Designing a minibinder against endoribonuclease YbeY

The target is endoribonuclease YbeY: MSLVIRNLQRVIPIRRAPLRSKIEIVRRILGVQKFDLGIICVDNKNIQHINRIYRDRNVPTDVLSFPFHEHLKAGEFPQPDFPDDYNLGDIFLGVEYIFHQCKENEDYNDILTVTATHGLCHLLGFTHGTEAEWQQMFQKEKAVLDELGRRTGTRLQPLTRGLFGGS

The starting minibinder is: DDDSAISALILKRAASGGFSIFALILAFSEDEVEEALPKAKSEKQRKFFELLVFLVRLFERNENNDDDDD

Predicted complex (target, then binder):
């Protein structure tokens, strides 16, 4: 199974089919369509617990990424040695957190797509711990989202505008 | 034994990087992951196994959520 989306919450209604459609296009734009990817939708309580266990931060957040290829540098393409390693890892989406941060003029499904794309860039080794790293990640996200918008007739902005998802 | 071999496989994959959470959840029960937890060789592995126990439980509680795709 190449792209799997699991919904582990019932606090916020979500439509997985539109999200899957957009993320399949993002994977093709990035050239990683041969790699398995997991997206896991969770509420505030559960993403807070995950964040506490793994990051020592007892707060909810918009996205947590768990890379399969932990030592990629930004701009490197994964080169698996074995068939079982055609996997990017997993993205936890805080769909409740995102819903409550969504502004009146923002489309929730677009913000889910943008946030998942941000997480996917993390799985590919992009980070934002320094200004240079932030600029490189922003340029990558912008390029991907602009092309996605061109293919789908939408306008999308990278996640980096807000104070959200800063870790 | 077979339980020991599974624990060693999880530990080897965690040590070299390269986990799919979905693959591990599908392959192992909560009890199997809990048996591996004391054998973790780093804080990173221990946190990962603790997380995996939590997620196996969460997936089991939410087995019916996947049938609402629309």
């Amino acid at each position: 199974m190449s792209l799997v989306i699991r919904n582990l919450q019932r606090v916020i209604p979500i439509r997985r089919a539109p999200l899957r459609s957009k993320i399949e296009i993002v994977r093709r734009i990035l050239g990683v369509q041969k790699f398995d990817l997991g997206i896991i939708c969770v509420d505030n309580k559960n993403i807070q617990h995950i964040n506490r266990i793994y990051r020592d931060r007892n707060v909810p957040t918009d996205v947590l990424s768990f890379p399969f290829h932990e030592h990629l540098k930004a701009g490197e393409f994964p080169q698996p040695d074995f068939p079982d390693d055609y996997n990017l890892g997993d993205i936890f989406l805080g769909v409740e957190y995102i819903f409550h941060q969504c502004k009146e003029n923002e489309d929730y499904n677009d913000i889910l797509t943008v946030t998942a794309t941000h997480g996917l860039c993390h799985l590919l080794g992009f980070t934002h711990g320094t200004e240079a790293e932030w600029q490189q990640m922003f340029q990558k996200e912008k390029a991907v989202l602009d092309e996605l918008g061109r293919r789908t007739g939408t306008r999308l902005q990278p996640l980096t505008r807000g104070l959200f998802g800063g870790s | 034994d077979d339980d020991s071999a599974i624990s060693a496989l999880i530990l080897k994959r965690a040590a070299s990087g390269g986990f799919s959470i979905f693959a591990l959840i599908l392959a192992f029960s909560e009890d199997e992951v809990e048996e591996a937890l004391p054998k973790a060789k780093s804080e990173k592995q221990r946190k990962f196994f603790e997380l995996l126990v939590f997620l196996v439980r969460l997936f089991e509680r939410n087995e019916n959520n996947d049938d609402d795709d629309d």

All structures here, and all verdicts on whether a change helps binding, are computed rather than measured.

The first variant changes the binder's Gly18 to Lys, Phe19 to Val and Phe22 to Leu. In the loop, Gly18 makes a backbone hydrogen bond with the target's Phe68, which Phe19 grazes; in helix 2, Phe22 rests on target strand residues Val4, Arg6, Gly38 and Ile40. The set is predicted to be helpful and becomes the template, the design that subsequent variants build on and are compared with. Lys18 packs on Phe68 and forms salt bridges with the target's Asp81 and Asp85, while Leu22 keeps Val4 and Ile40 and adds a backbone hydrogen bond to the target's Asp90. Charge pairing may contribute, but the replacements cannot be credited separately.

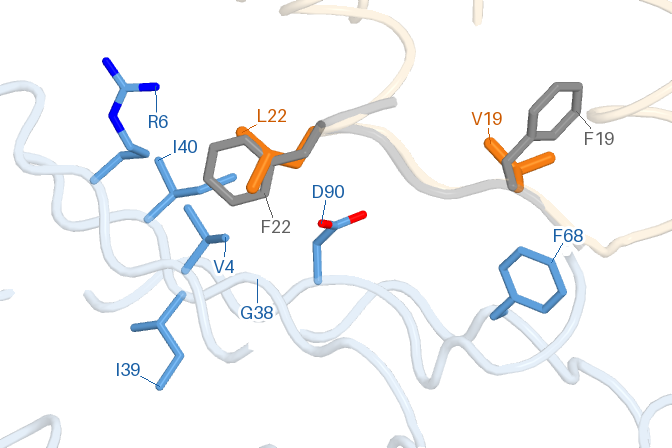
Phe22 to Leu and Phe19 to Val near target Val4, Ile40, Phe68 and Asp90, with old side chains gray, new ones orange and target residues blue. In every panel, a dashed line is a polar contact in that particular model; the discussion ignores those that don't recur across predictions.

Next come Arg13 to Phe, Lys18 to Tyr and Val19 to Arg. Of these, only Lys18 has substantial contacts, including its salt bridges. This is a poorer predicted binder, and the template stays. Tyr18 still lies on the target's Phe68 but cannot pair charges with the aspartates, which may explain part of the loss.

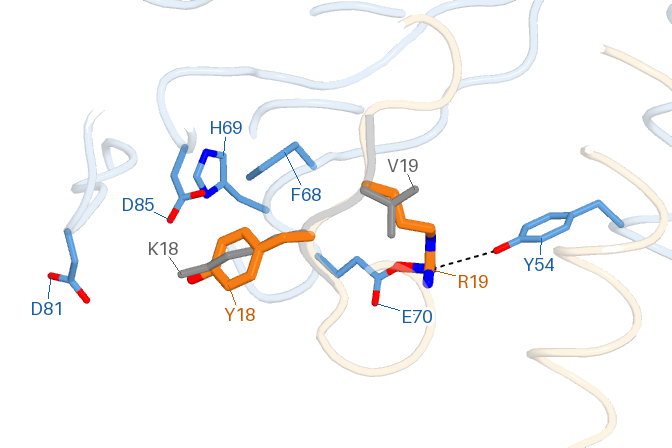
Lys18 to Tyr and Val19 to Arg near target Phe68, Asp81 and Asp85.

In helix 4, Leu51 packs against the target's Ile50 and Phe66. Changing Leu51 to Ala is predicted to be harmful and is not kept. Alanine touches the target's Ile53 and Tyr54 instead; its methyl group is probably too short to fill the original hydrophobic site.

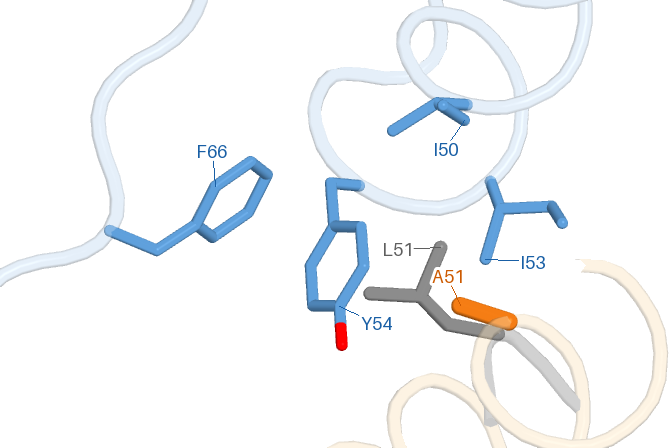
Leu51 to Ala among target Ile50, Ile53, Tyr54 and Phe66.

The replacement Asn64 to His concerns a loop residue that only brushes the target's Arg10. It is predicted to be harmless, and with no gain the template stands. Histidine is equally peripheral, so little seems to depend on this side chain.

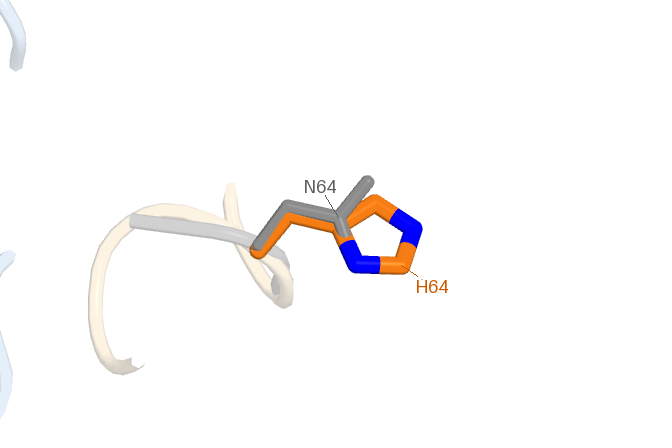
Asn64 to His, with no target residue near enough to draw.

Another variant combines Phe54 to Tyr, Asn62 to His and Asn65 to His. Phe54 lies on the target helix at Asn46, His49 and Ile50, Asn62 on target Leu8, and Asn65 hydrogen-bonds to target Arg10. Predicted binding is about unchanged, as the template remains. Tyr54 preserves the ring's packing and hydrogen-bonds to Asn46, and His62 bonds to the target backbone at Leu8 and Gln9, but His65 largely lets go of Arg10. Gains and losses may cancel.

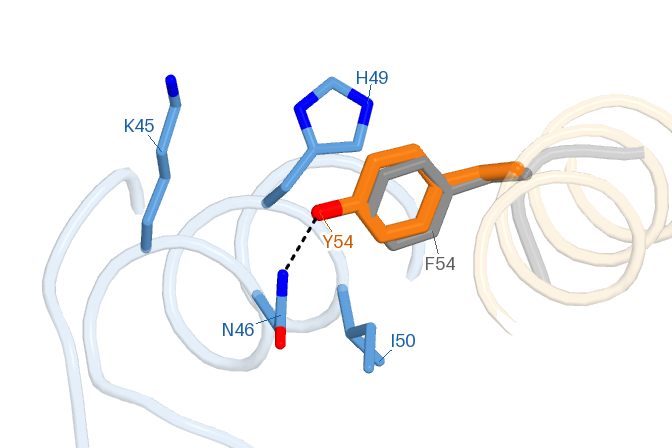
Phe54 to Tyr beside target Asn46, His49 and Ile50.

Consider Asp2 to Arg with Phe59 to Arg. Asp2 has no lasting contact, whereas Phe59, in helix 4, packs on the target's Arg6 and Leu8. The result is a better predicted binder and the new template. Arg2 remains free and Arg59 makes only light contact, although the binder's Arg13 gains a salt bridge with target Glu70. The contacts at the replaced positions do not explain the improvement.

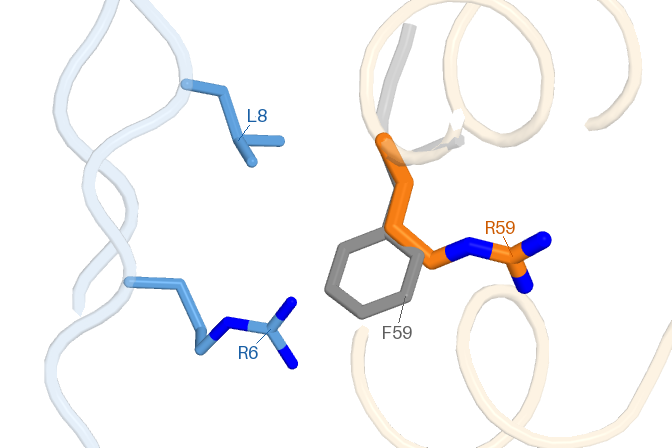
Phe59 to Arg near target Arg6 and Leu8.

Lys18 to Tyr is now paired with Phe54 to Ile. The lysine contacts the target's Phe68, and the phenylalanine spans its Asn46, His49 and Ile50. The pair is predicted to be very harmful and is dropped. Tyr18 packs on target Phe68 and His69 but loses the backbone hydrogen bond, while Ile54 retains only His49. Weakening separate patches at once may account for the large loss.

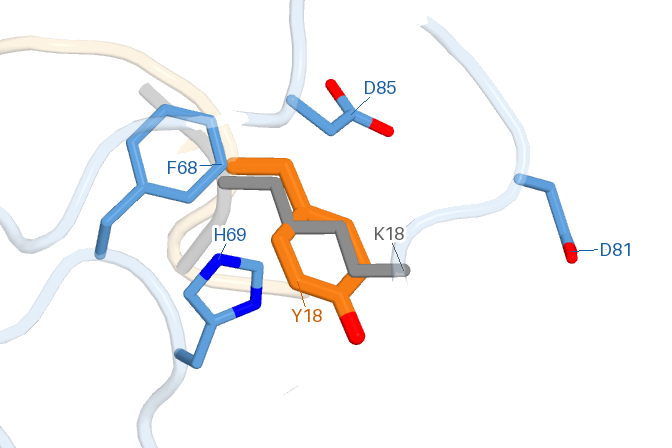
Lys18 to Tyr near target Phe68, His69, Asp81 and Asp85.

Val19 to Phe restores the starting residue where valine scarcely meets the target's Phe68. The prediction is that this is harmful, so valine stays. The ring gains little contact, and the binder's Arg13 loses its bonds to target Pro67 and Glu70. Bulk here may disturb neighbouring interactions.

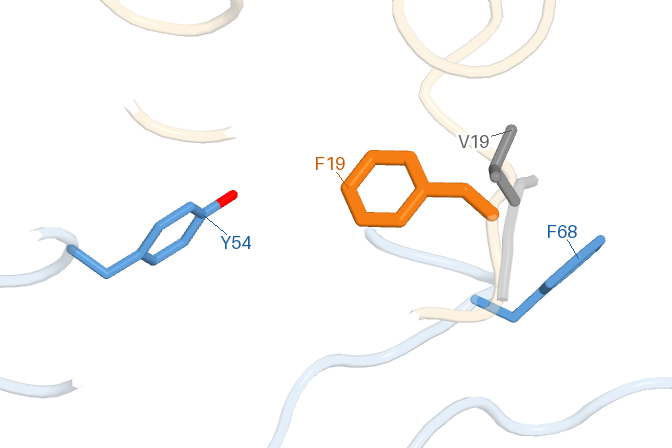
Val19 to Phe near target Tyr54 and Phe68.

Ile21, in helix 2, packs on the target's Phe66 and makes a backbone hydrogen bond to its Asp90. Ile21 to His gives a poorer predicted binder and is set aside. Histidine keeps both contacts and adds another hydrogen bond to Asp90, but the binder's Arg13 and Leu55 lose contacts. A polar ring probably suits this hydrophobic spot less well, despite the extra bond.

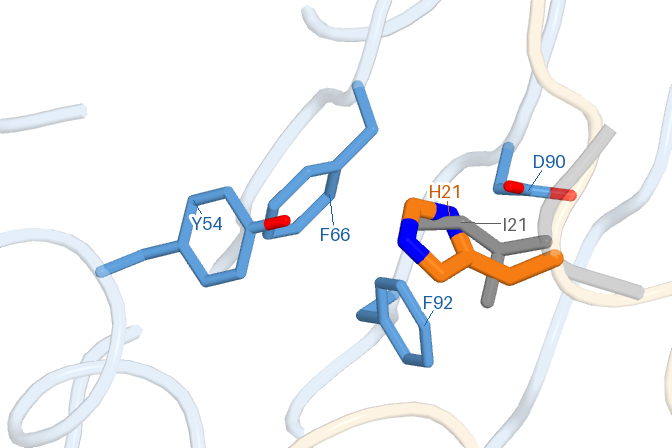
Ile21 to His among target Phe66, Asp90 and Phe92.

Ile21 to Ser alters the same residue lying against the target's Phe66. This variant is a far poorer predicted binder, and isoleucine is retained. Serine hydrogen-bonds to target Asn87 but leaves Phe66, and the binder shifts on the target. Being both small and polar, it likely cannot anchor the helix.

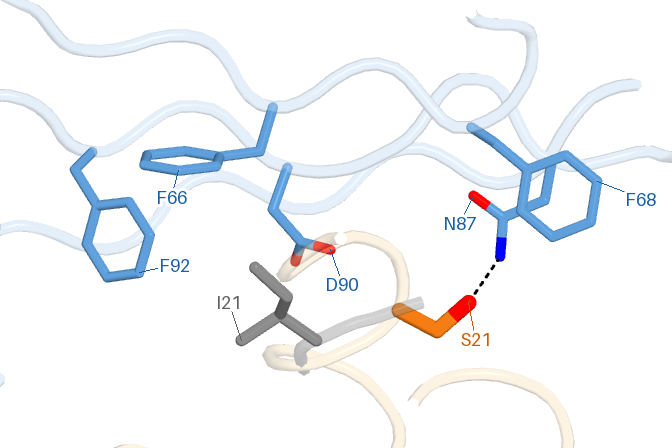
Ile21 to Ser near target Phe66, Asn87 and Asp90.

The next variant takes Arg13 to Tyr, Ser20 to Tyr and Asp69 to Tyr. Arg13 bonds to the target's Pro67 backbone and Glu70, Ser20 skims its Phe68, Asn87 and Asp90, and Asp69 pairs with its Arg16. Together they are predicted to be very harmful, and none is kept. Tyr20 packs on Phe68 and Asn87, but both salt bridges vanish, as does that between binder Asp66 and target Arg6. Lost charge pairing is a plausible cause.

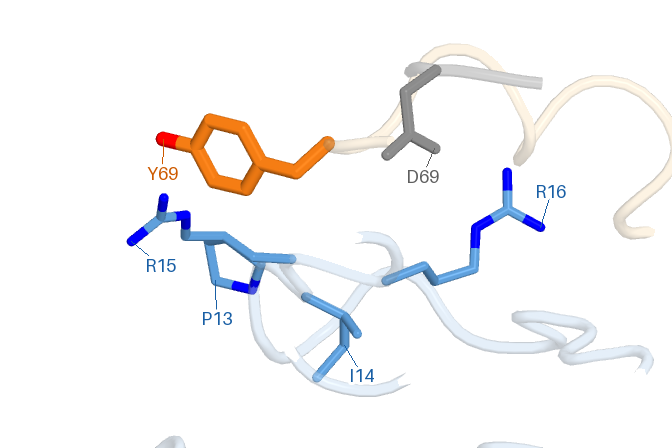
Asp69 to Tyr near target Ile14 and Arg16, with the old binder laid onto the new pose.

Phe54 to Gln tests on its own the ring that covers the target's Asn46, His49 and Ile50. It is predicted to be harmful and is not adopted. Glutamine hydrogen-bonds to His49 but gives up packing on the other two. Since tyrosine was tolerated in combination, a broad aromatic face seems to be what matters.

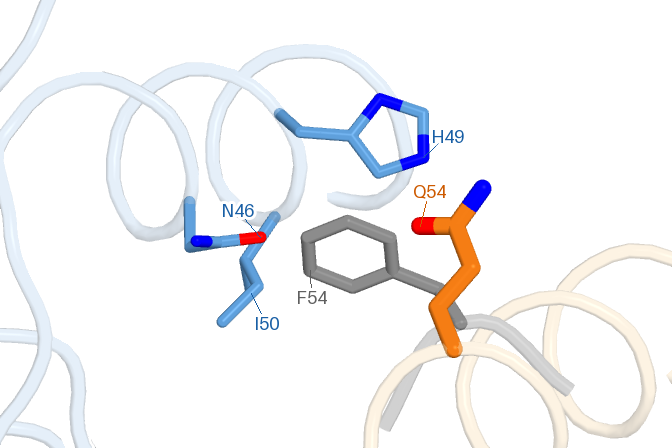
Phe54 to Gln beside target Asn46, His49 and Ile50.

Now take Arg13 to Lys, Val19 to Phe and Ile21 to Ala. On the target, Arg13 holds Pro67 and Glu70, Val19 grazes Phe68, and Ile21 rests on Phe66. A poorer predicted binder results, leaving the template in place. Lys13 finds no steady partner despite its charge, and Ala21 keeps only the backbone bond to target Asp90. Either could matter, but Phe19 was already unfavorable alone.

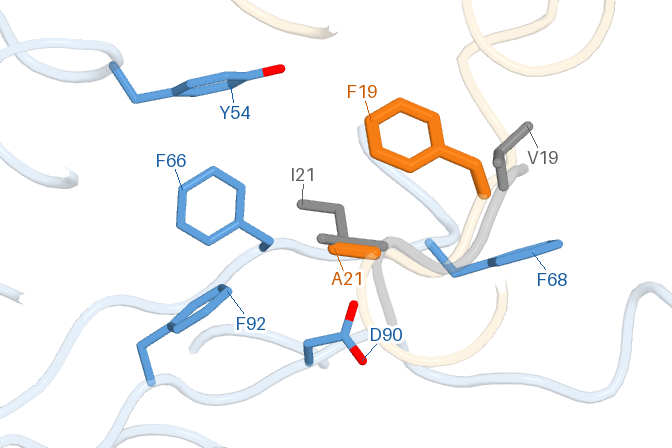
Ile21 to Ala and Val19 to Phe near target Tyr54, Phe66 and Phe68.

Arg59 to Phe is tried with Asn65 to Gln. Arg59 lightly touches the target's Arg6 and Leu8, while Asn65 hydrogen-bonds to its Asn7, Gln9 and Arg10. These replacements are predicted to be harmless but bring no advantage, so neither is carried forward. Phe59 regains its packing, while Gln65 keeps the bond to Gln9 and loses the others. The effects may offset, or neither position may be very demanding.

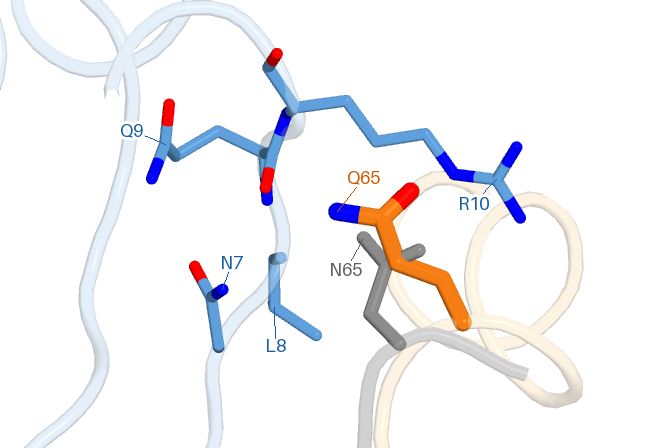
Asn65 to Gln along target Asn7, Leu8, Gln9 and Arg10.

A further variant joins Ser20 to His, Phe54 to Arg and Asn62 to Asp. Ser20 lies near the target's Asn87 and Asp90, Phe54 on its helix, and Asn62 on its Leu8. This much poorer predicted binder is discarded. His20 bonds to Asp90 and Asp62 pairs with target Arg10, yet Arg54 loses packing on target Ile50 and brings positive charge near target Lys45. That fits a preference for an aromatic ring, though the cause is not isolated.

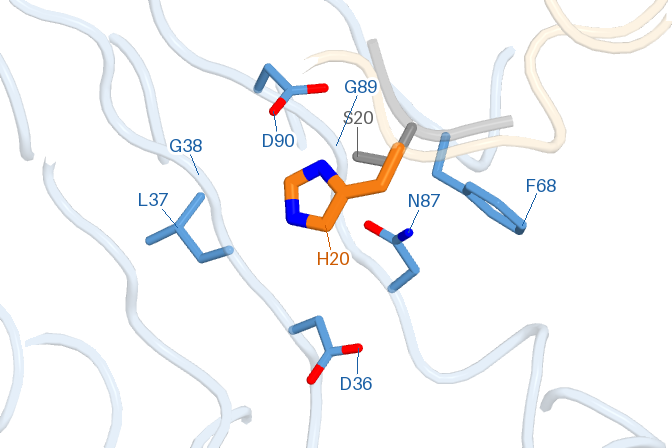
Ser20 to His near target Phe68, Asn87 and Asp90.

Ser20 to His also appears with Arg59 to Tyr and Asp67 to Trp. The old residues make only glancing contacts, near the target's Asn87, Leu8 and Arg16 respectively. The combination is predicted to be harmful, so the template holds. His20 bonds to Asn87 and Trp67 packs on target Ile12 and Pro13, but the binder's Arg13 loses its partners. Added bulk may cost more elsewhere than it gains locally.

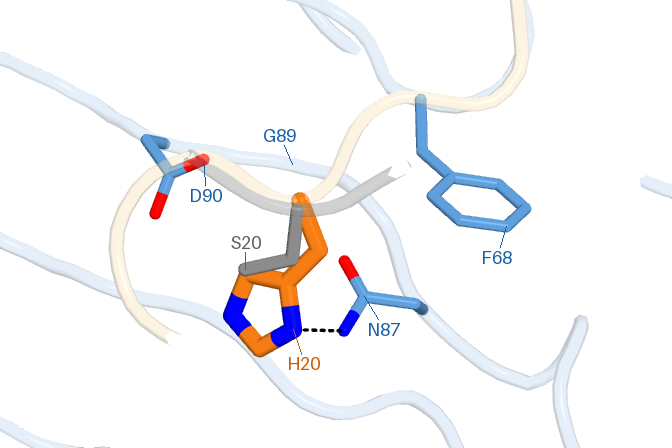
Ser20 to His beside target Phe68, Asn87, Gly89 and Asp90.

Leu51 to Ala returns on the current template, where leucine still contacts the target's Ile50 and Phe66. Again the variant is a poorer predicted binder, and leucine stays. Alanine once more touches target Ile53 and Tyr54 instead, supporting the inference that this site needs a larger hydrophobic group.

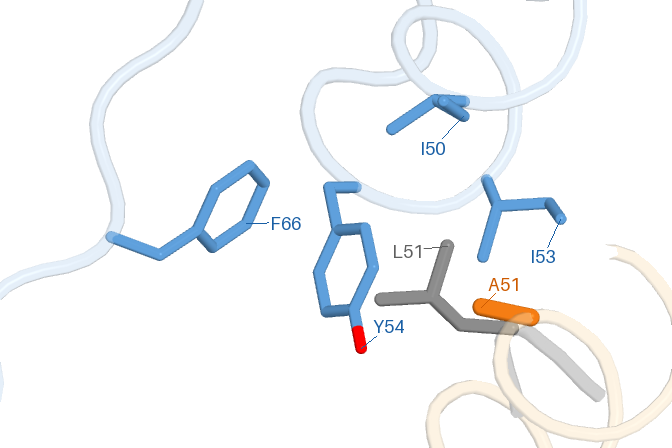
Leu51 to Ala near target Ile50, Ile53, Tyr54 and Phe66.

In the binder's acidic tail, Asp68 to Lys changes a residue that hardly reaches the target's Arg16. It is predicted to be helpful and enters the template. Lys68 has no steady contact, and the salt bridge from binder Arg13 to target Glu70 disappears, so contacts offer no explanation. Reduced repulsion within the tail is one possibility.

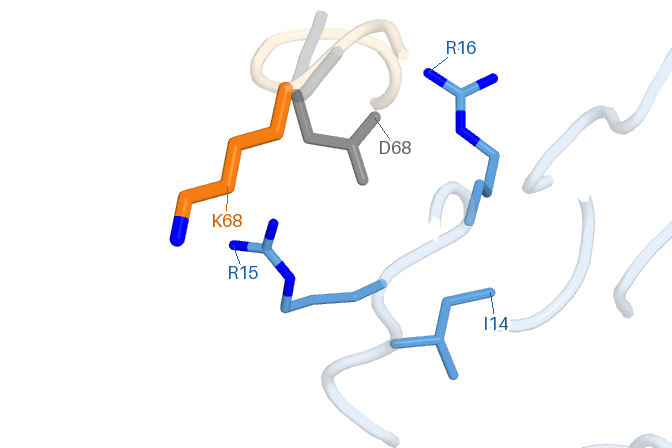
Asp68 to Lys near target Ile14, Arg15 and Arg16.

This template is the best design overall, a far better predicted binder than the start, with a confidently modelled interface. It carries Arg2, Lys18, Val19, Leu22, Arg59 and Lys68.

Its sequence is: DRDSAISALILKRAASGKVSILALILAFSEDEVEEALPKAKSEKQRKFFELLVFLVRLRERNENNDDKDD

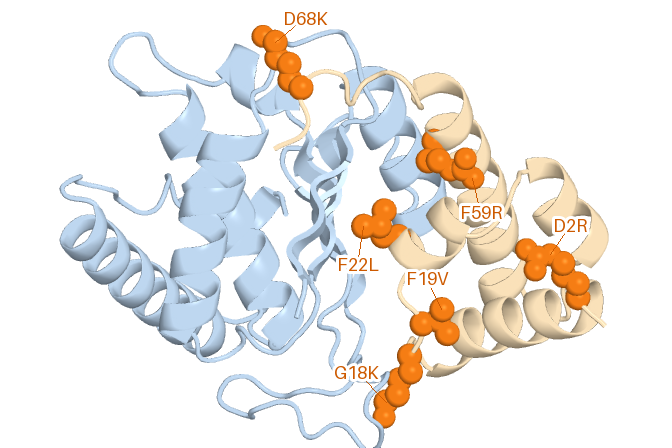
The final complex, with the target pale blue, the binder pale orange and side chains that differ from the start as orange spheres.

The predictions favor a hydrophobic centre: the binder's Ile21 on target Phe66, Leu51 on target Ile50 and Phe66, and an aromatic residue at 54 across target Asn46, His49 and Ile50. Binder Leu22, Leu55 and Leu58 extend this surface, though none was tested alone. Around it, the favored design pairs binder Lys18 with target Asp81, Lys47 with target Asp56, and Asp66 and Asp69 with the target's Arg6 and Arg16, while binder Arg13 bonds to the target backbone at Pro67. Binder positions 59, 62, 64 and 65 appear more permissive, and lysine is preferred over aspartate at 68. The predictions argue against shrinking the central side chains or making them strongly polar, even for a new hydrogen bond, against bulk at 19 and perhaps 20, and against trading the rim's paired charges for aromatic rings.